# Shaping a nanobody against a ribosomal protein acetyltransferase

Target, the [ribosomal protein bS18]-alanine N-acetyltransferase from Rhodobacterales: MTPEALAALTHRAYRHLTPWSAAQFSQSLSNPHSLLATTEHAFVLGQIIVDEAEILALATDPDRQRTGEASRALTAFHTQAAARGATRVFLEVAAANDAARAFYSGQGYTRVGLRRAYYPRPDGTRDDAVIMSRSLP

Starting nanobody (VHH): EVKLVESGGGLVQPGGSLRLSCAASGSSYILSGMGWYRQTPGKQRDLVADINPLGGTNYGDSVKGRFTISRDNTKNTVYLQMNSLKPEDTAVYYCYGELLRLVEYWGQGTQVTVSS

This is the structural model for those sequences.
Amino acid sequence: MTPEALAALTHRAYRHLTPWSAAQFSQSLSNPHSLLATTEHAFVLGQIIVDEAEILALATDPDRQRTGEASRALTAFHTQAAARGATRVFLEVAAANDAARAFYSGQGYTRVGLRRAYYPRPDGTRDDAVIMSRSLP
Amino acid sequence: EVKLVESGGGLVQPGGSLRLSCAASGSSYILSGMGWYRQTPGKQRDLVADINPLGGTNYGDSVKGRFTISRDNTKNTVYLQMNSLKPEDTAVYYCYGELLRLVEYWGQGTQVTVSS
Repeated sequence: MTPEALAALTHRAYRHLTPWSAAQFSQSLSNPHSLLATTEHAFVLGQIIVDEAEILALATDPDRQRTGEASRALTAFHTQAAARGATRVFLEVAAANDAARAFYSGQGYTRVGLRRAYYPRPDGTRDDAVIMSRSLP
Repeated sequence: EVKLVESGGGLVQPGGSLRLSCAASGSSYILSGMGWYRQTPGKQRDLVADINPLGGTNYGDSVKGRFTISRDNTKNTVYLQMNSLKPEDTAVYYCYGELLRLVEYWGQGTQVTVSS
């Protein structure tokens, strides 16, 4: 997937974000620590920090969400991260995001941390941030 | 080895604007979270805003709609545009950053004073 395609996907997938330009993706991907795994309609962007990996973002084309694209992109990310020496992967997800938490649990992730009251909500309450991890391979 | 350096604080009249910036040096890794807290004397630090690497943002209730956070991942730099400033926004503003969502880094703080 080209930097132009990643920018277009991010723009479609993240309504409340300032989408990265193709140039910003290209510059980020030149970082030797970066790891990008893609399918036709999904990507996982992360980085390798010595023997650990961190997922920074995962996006799927909203018109393709039930095609298994996210699972395949994540599997490719895990394979490539392991090949680069990573033994664990970390990520963060809002505690109230039941769908994302279920998705990552189905991919072998477990909760390893919590950041209380991290995400403000529209109703004035706060949501926790759940830190999840899995071992590699 | 990661160092956060804030700039842009100062004195401004009510209704005015300021733009804070904070650059992270000493790391070739993209910080997983960057943002701003503020503190008035005798109180705990309060979240002002934070932003993830793809631009997802959270704001404190008292600044929502008036402040805008943004980041440049290639420079590990975060910005806070503060508009419609009020005397209650007077505080020391601290930049923070995270790696692996577990390791926290803090700047020295920059004073923002809103007074006529």

The target site includes strands bearing hydrophobic I49, L56 and F90, acidic E52, E54 and E92, and R115 and Y118. Loops and helices add W20, S28 and N31.

Every structure here, and every gain, loss or lack of change, is estimated by computation rather than measured. Each chain is numbered sequentially, without an antibody scheme. Mutations always belong to the binder, and each mutant is built on and compared with the incumbent, the best design so far.

## The binding loops and their footing

What follows from L54->V in CDR2 and Y96->Q in CDR3, when the starting design has no reliable placement on the target?

Prediction: Computed binding is about the same, and the start remains the incumbent. V54 rests against target W20 and shares a backbone hydrogen bond with it, while Q96 finds no lasting partner.

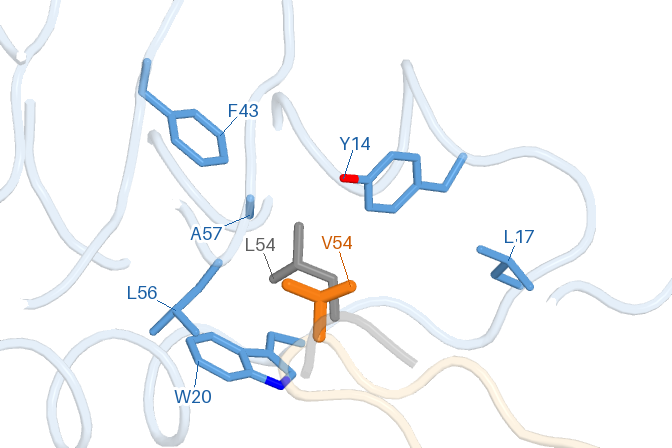
L54->V near target W20, L56 and A57, with the old side chain gray, the new one orange and target residues blue. Here and below, any dashes link polar atoms that lie close in one sampled model; the discussion ignores those that don't recur across predictions.

What about Y29->F in CDR1 with G56->I in CDR2, whose original contacts are equally uncertain?

Prediction: Computed binding goes down, and neither is kept. The mutant cannot be placed reliably either, so contacts offer no explanation.

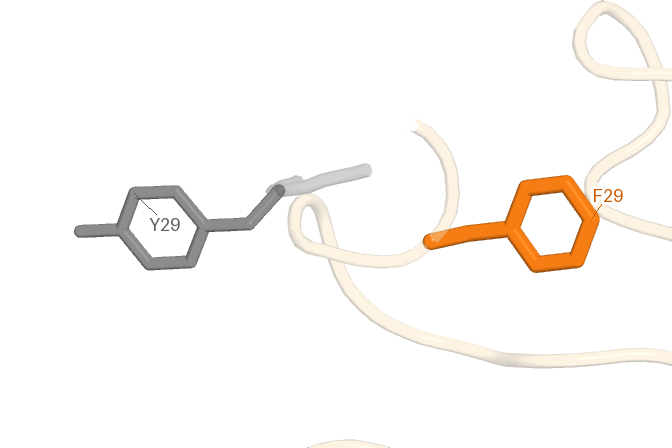
Y29->F, with the old binder overlaid on the new pose and no target residue close enough to draw.

How does L102->R fare, adding charge at a CDR3 position with no established partner?

Prediction: Predicted affinity is higher, and this mutant becomes the incumbent. R102 forms a salt bridge with target E52 and lies against F90. Arginine's charged tip and long stem probably suit this pair, despite the target's positive R88 nearby.

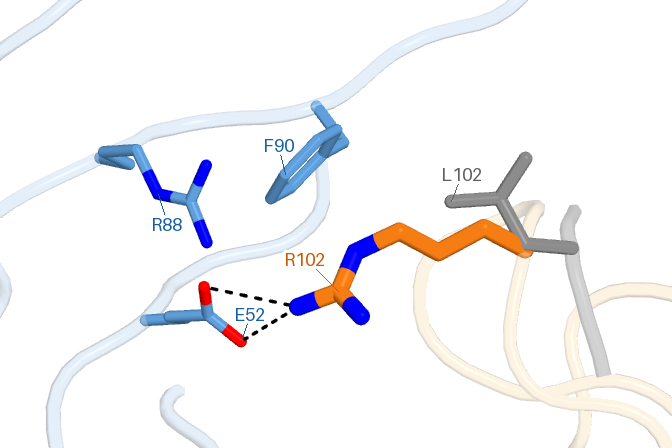
L102->R beside target E52, R88 and F90.

Binder G33 has no stable contact, while P53 touches target L56 and hydrogen-bonds through its backbone to W20. What do G33->R and P53->V do?

Prediction: The modelled interface improves, and both carry forward. R33 forms a salt bridge with target E92 and packs against and hydrogen-bonds to Y118, though close to R115. V53 keeps proline's contacts and adds packing on target W20. Either mutation could be responsible.

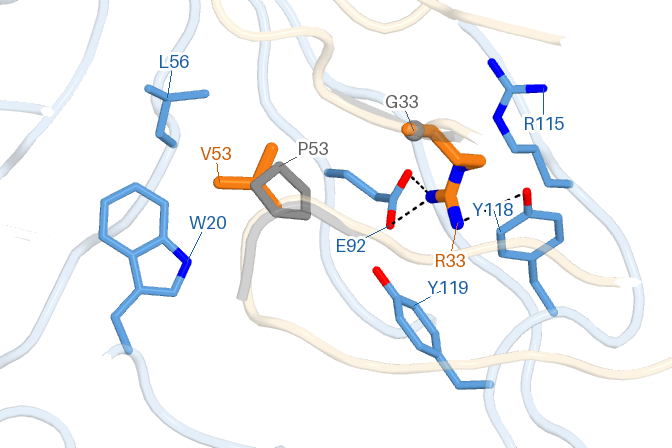
P53->V and G33->R with target W20, L56, E92, R115 and Y118.

## CDR1 and CDR3 along the strands

Binder I30 touches target S28 and Q47, and binder E98 pairs with target R115 near E92. Binder R101 pairs with target E54 and lies across F90 to E92. What comes of I30->W, E98->I and R101->W?

Prediction: Computed binding goes up, and all three join the incumbent. W30 spreads over target W20, S28, N31, S34, Q47 and L56. I98 and W101 give up salt bridges, but W101 reaches target L56. Broader packing, and less repulsion from target E92, may outweigh those losses.

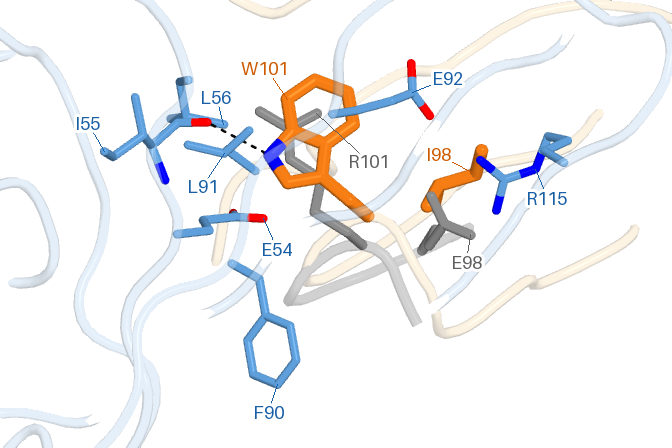
R101->W and E98->I among target E54, L56, F90, E92 and R115.

With W30 covering that patch and binder Y96 grazing target Y118, how do W30->D and Y96->R perform?

Prediction: Predicted affinity is much lower, so the incumbent stays. D30 hydrogen-bonds to target S28 but loses the ring's packing. R96 sits near the like charge of target R115, and binder R33 loses hold of target Y118. Both mutations plausibly cost something.

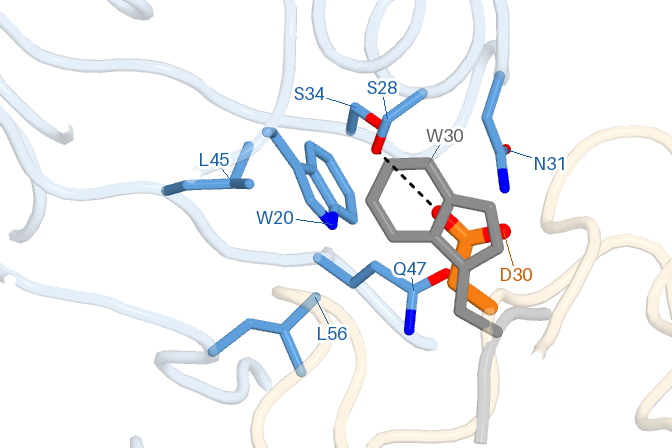
W30->D facing target W20, S28, N31, Q47 and L56.

Binder S28 hydrogen-bonds to target H33. What if S28->H accompanies W30->N, at the tryptophan's patch around target Q47?

Prediction: The pair is computed to be unfavorable and is dropped. H28 and N30 make only backbone hydrogen bonds, to target N31 and Q47 respectively. As with aspartate, a small polar residue seems unable to replace tryptophan's broad surface.

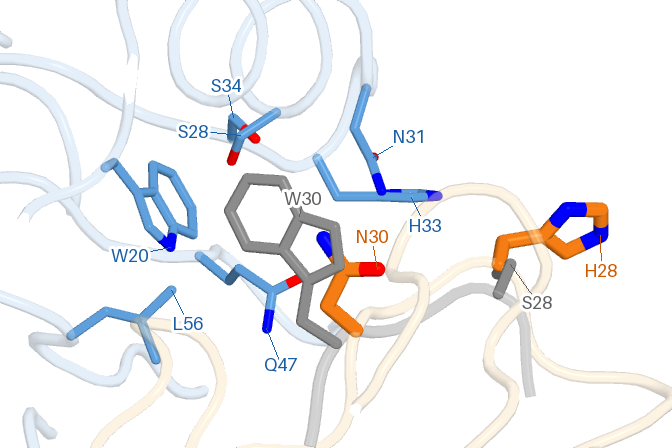
W30->N and S28->H with target W20, N31, H33 and Q47.

Besides binder S28's bond to target H33, L99 rests on target I49 and E104 skims target R115. What is the effect of S28->A, L99->D and E104->Q?

Prediction: The modelled interface deteriorates sharply, and none is kept. The pose shifts, A28 loses the hydrogen bond, D99 has no steady partner, and binder L100 and W101 each lose a hydrogen bond to the target strand. Replacing a hydrophobic contact with a charge is a likely contributor.

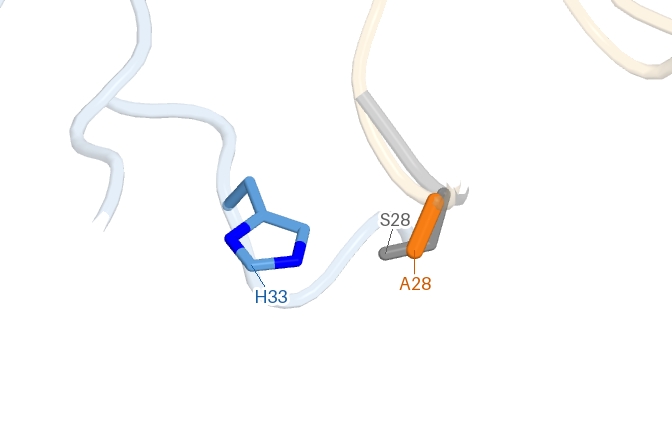
S28->A next to target H33.

## CDR2 and its neighboring loops

Binder Y29 lies on target H33, Q47 and I49, L54 on target W20 and A57, and G55 just reaches target T18. How do Y29->T, L54->Y and G55->N fare?

Prediction: This mutant is predicted to bind far more weakly and is set aside. T29 and N55 make only glancing contacts. Y54 hydrogen-bonds to the backbone of target I55 and L56 but leaves W20. Binder W30 also loses some packing, so the new bonds probably fail to repay the lost surface.

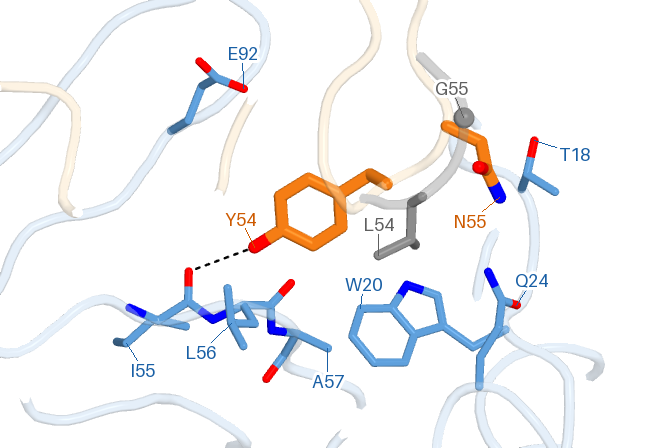
L54->Y and G55->N near target T18, W20, I55 and L56, with the old binder overlaid on the new pose.

Binder L54 meets target W20, G56 has no regular partner, and W101 covers target L56, F90 to E92 and I131. What happens with L54->F, G56->I and W101->G?

Prediction: Predicted affinity is essentially unchanged, and the incumbent holds. F54 nestles among target residues including Y14, W20, F25 and F43, and I56 meets target Y14 and L17. G101 makes backbone hydrogen bonds to target E54 and R115. Gains may offset losses, or W101's ring may matter little.

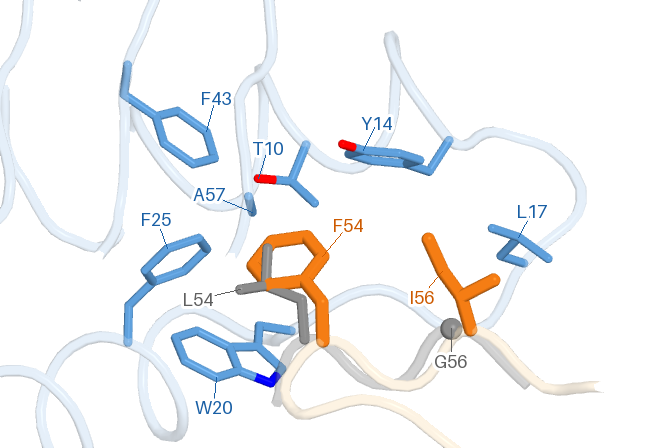
L54->F and G56->I among target Y14, L17, W20, F25 and F43.

Binder Y29 contacts target H33, Q47 and I49, V53 target W20 and L56, and N58 target P120. Where do Y29->I, V53->I and N58->L lead?

Prediction: Computed binding goes down steeply, and all are discarded. The binder no longer has a dependable placement, so contacts cannot identify the cause.

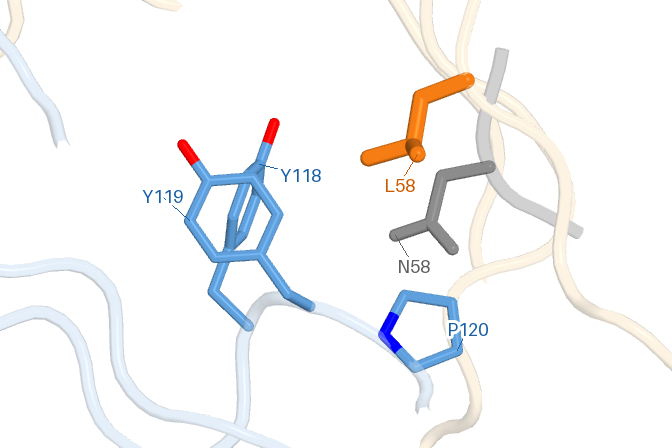
N58->L near target Y118, Y119 and P120.

## Around target E54 and the rim

Binder S32 hydrogen-bonds to target E54, while W101 spans target L56, F90 to E92 and I131. What results from S32->N and W101->A?

Prediction: The mutant is predicted to bind more tightly and becomes the incumbent. N32 trades its hydrogen bond for packing on target L56. A101 touches target L91 and, like glycine, bonds through its backbone to E54 and R115. A small residue may let CDR3 settle against the strand, though N32 could share the credit.

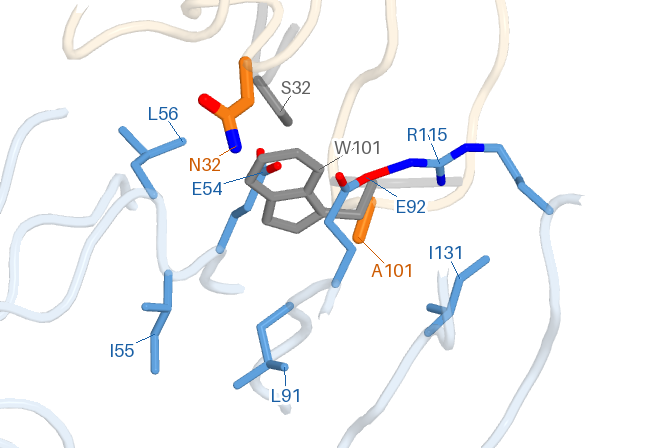
W101->A and S32->N with target E54, L56, L91 and R115.

Binder S28 still bonds to target H33, and V103 has no consistent contact. What do S28->T and V103->L bring?

Prediction: Computed binding holds level, and neither is adopted. T28 preserves the hydrogen bond, presumably through its hydroxyl, and L103 remains unengaged.

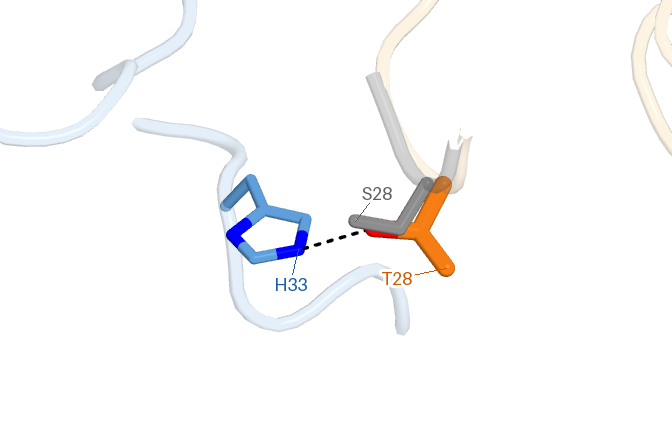
S28->T beside target H33.

Binder D50 brushes target Y118, Y96 now packs against and hydrogen-bonds to it, and L99 sits on target I49. How do D50->T, Y96->D and L99->I compare?

Prediction: Predicted affinity is lower, and the incumbent stays. I99 still meets target I49, but T50 and D96 have no stable contacts. Losing the tyrosine pairing is a plausible cause.

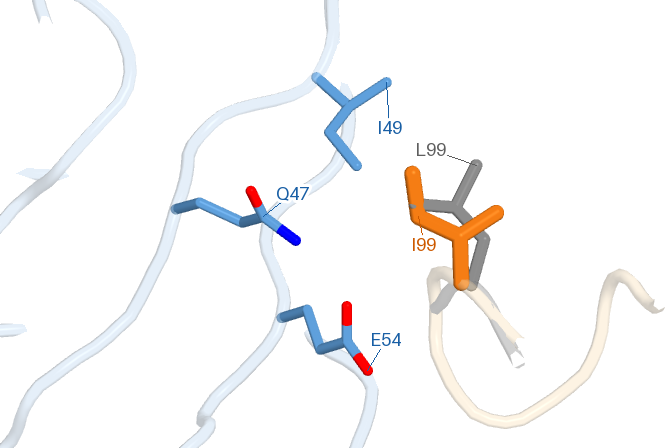
L99->I near target Q47, I49 and E54.

What if S28->T, at the hydrogen bond to target H33, comes with G56->I, where glycine grazes target L17?

Prediction: The pair is computed to be neutral and is not retained. T28 keeps the bond, and I56 packs against target Y14 and L17. Binder R33 regains a hydrogen bond to target Y118 but loses its salt bridge to E92, perhaps cancelling any gain.

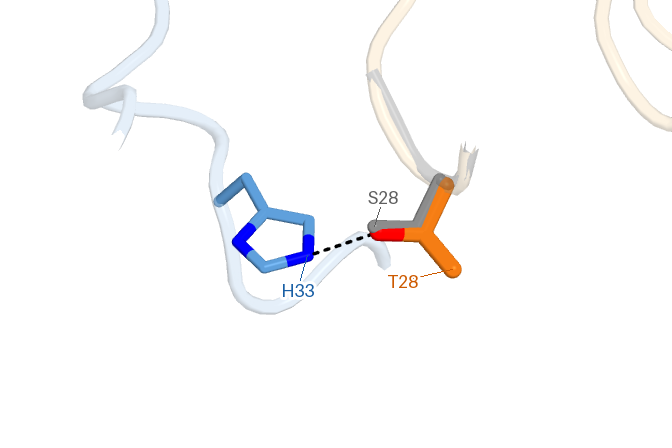
S28->T with target H33.

From the same bond to target H33, light touch on L17 and unengaged binder V103, what do S28->T, G56->I and V103->L do together?

Prediction: Computed binding is about the same, leaving the incumbent in place. T28 bonds to target H33, I56 meets target Y14 and L17, and L103 stays free. The added packing apparently contributes little.

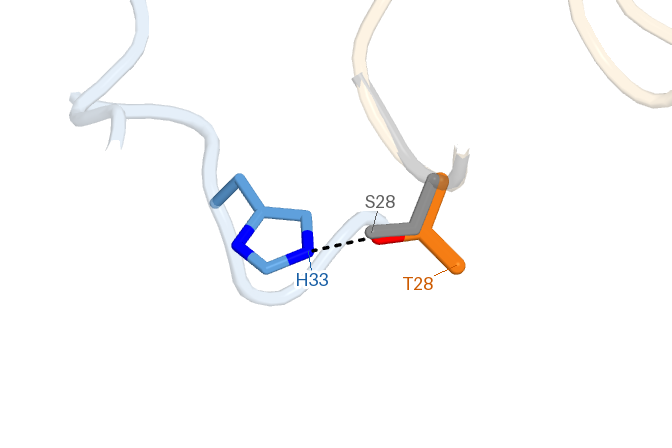
S28->T alongside target H33.

## The whole interface

The best design overall: EVKLVESGGGLVQPGGSLRLSCAASGSSYWLNRMGWYRQTPGKQRDLVADINVLGGTNYGDSVKGRFTISRDNTKNTVYLQMNSLKPEDTAVYYCYGILLARVEYWGQGTQVTVSS

It carries I30->W, S32->N, G33->R, P53->V, E98->I, R101->A and L102->R. Its predicted affinity is far higher than the start's, with moderate confidence in the modelled interface.

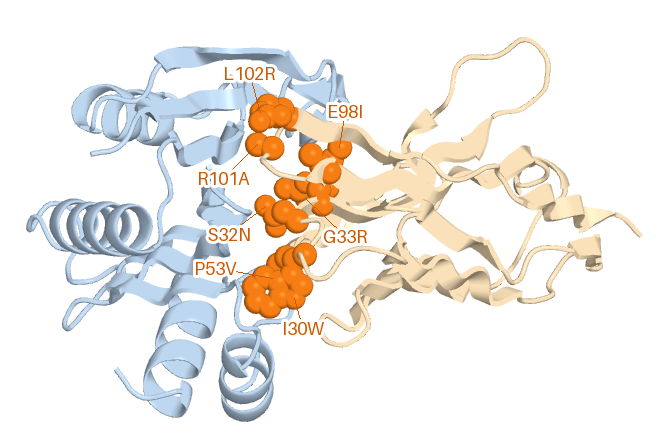
The final complex, with the target pale blue, the binder pale orange and side chains that differ from the start as orange spheres.

The predictions favor arginines at binder positions 102 and 33, each pairing with a target glutamate (E52, E92) while lying against an aromatic ring (F90, Y118). Only L102->R is tested alone, so the other preferences are inferred from combinations.

They also favor a broad aromatic at binder position 30, around target Q47, and tyrosines at 29 and 96, against target H33 and Y118. Hydrophobic side chains suit binder positions 53 and 54, at target W20, and 99 and 100, at target I49. A small residue suffices at 101, where the backbone makes the hydrogen bonds. Extra bulk at 56 or 103 brings no evident gain.

The predictions argue against small polar residues at binder position 30, charges at 96 or 99, and removing the ring at 29.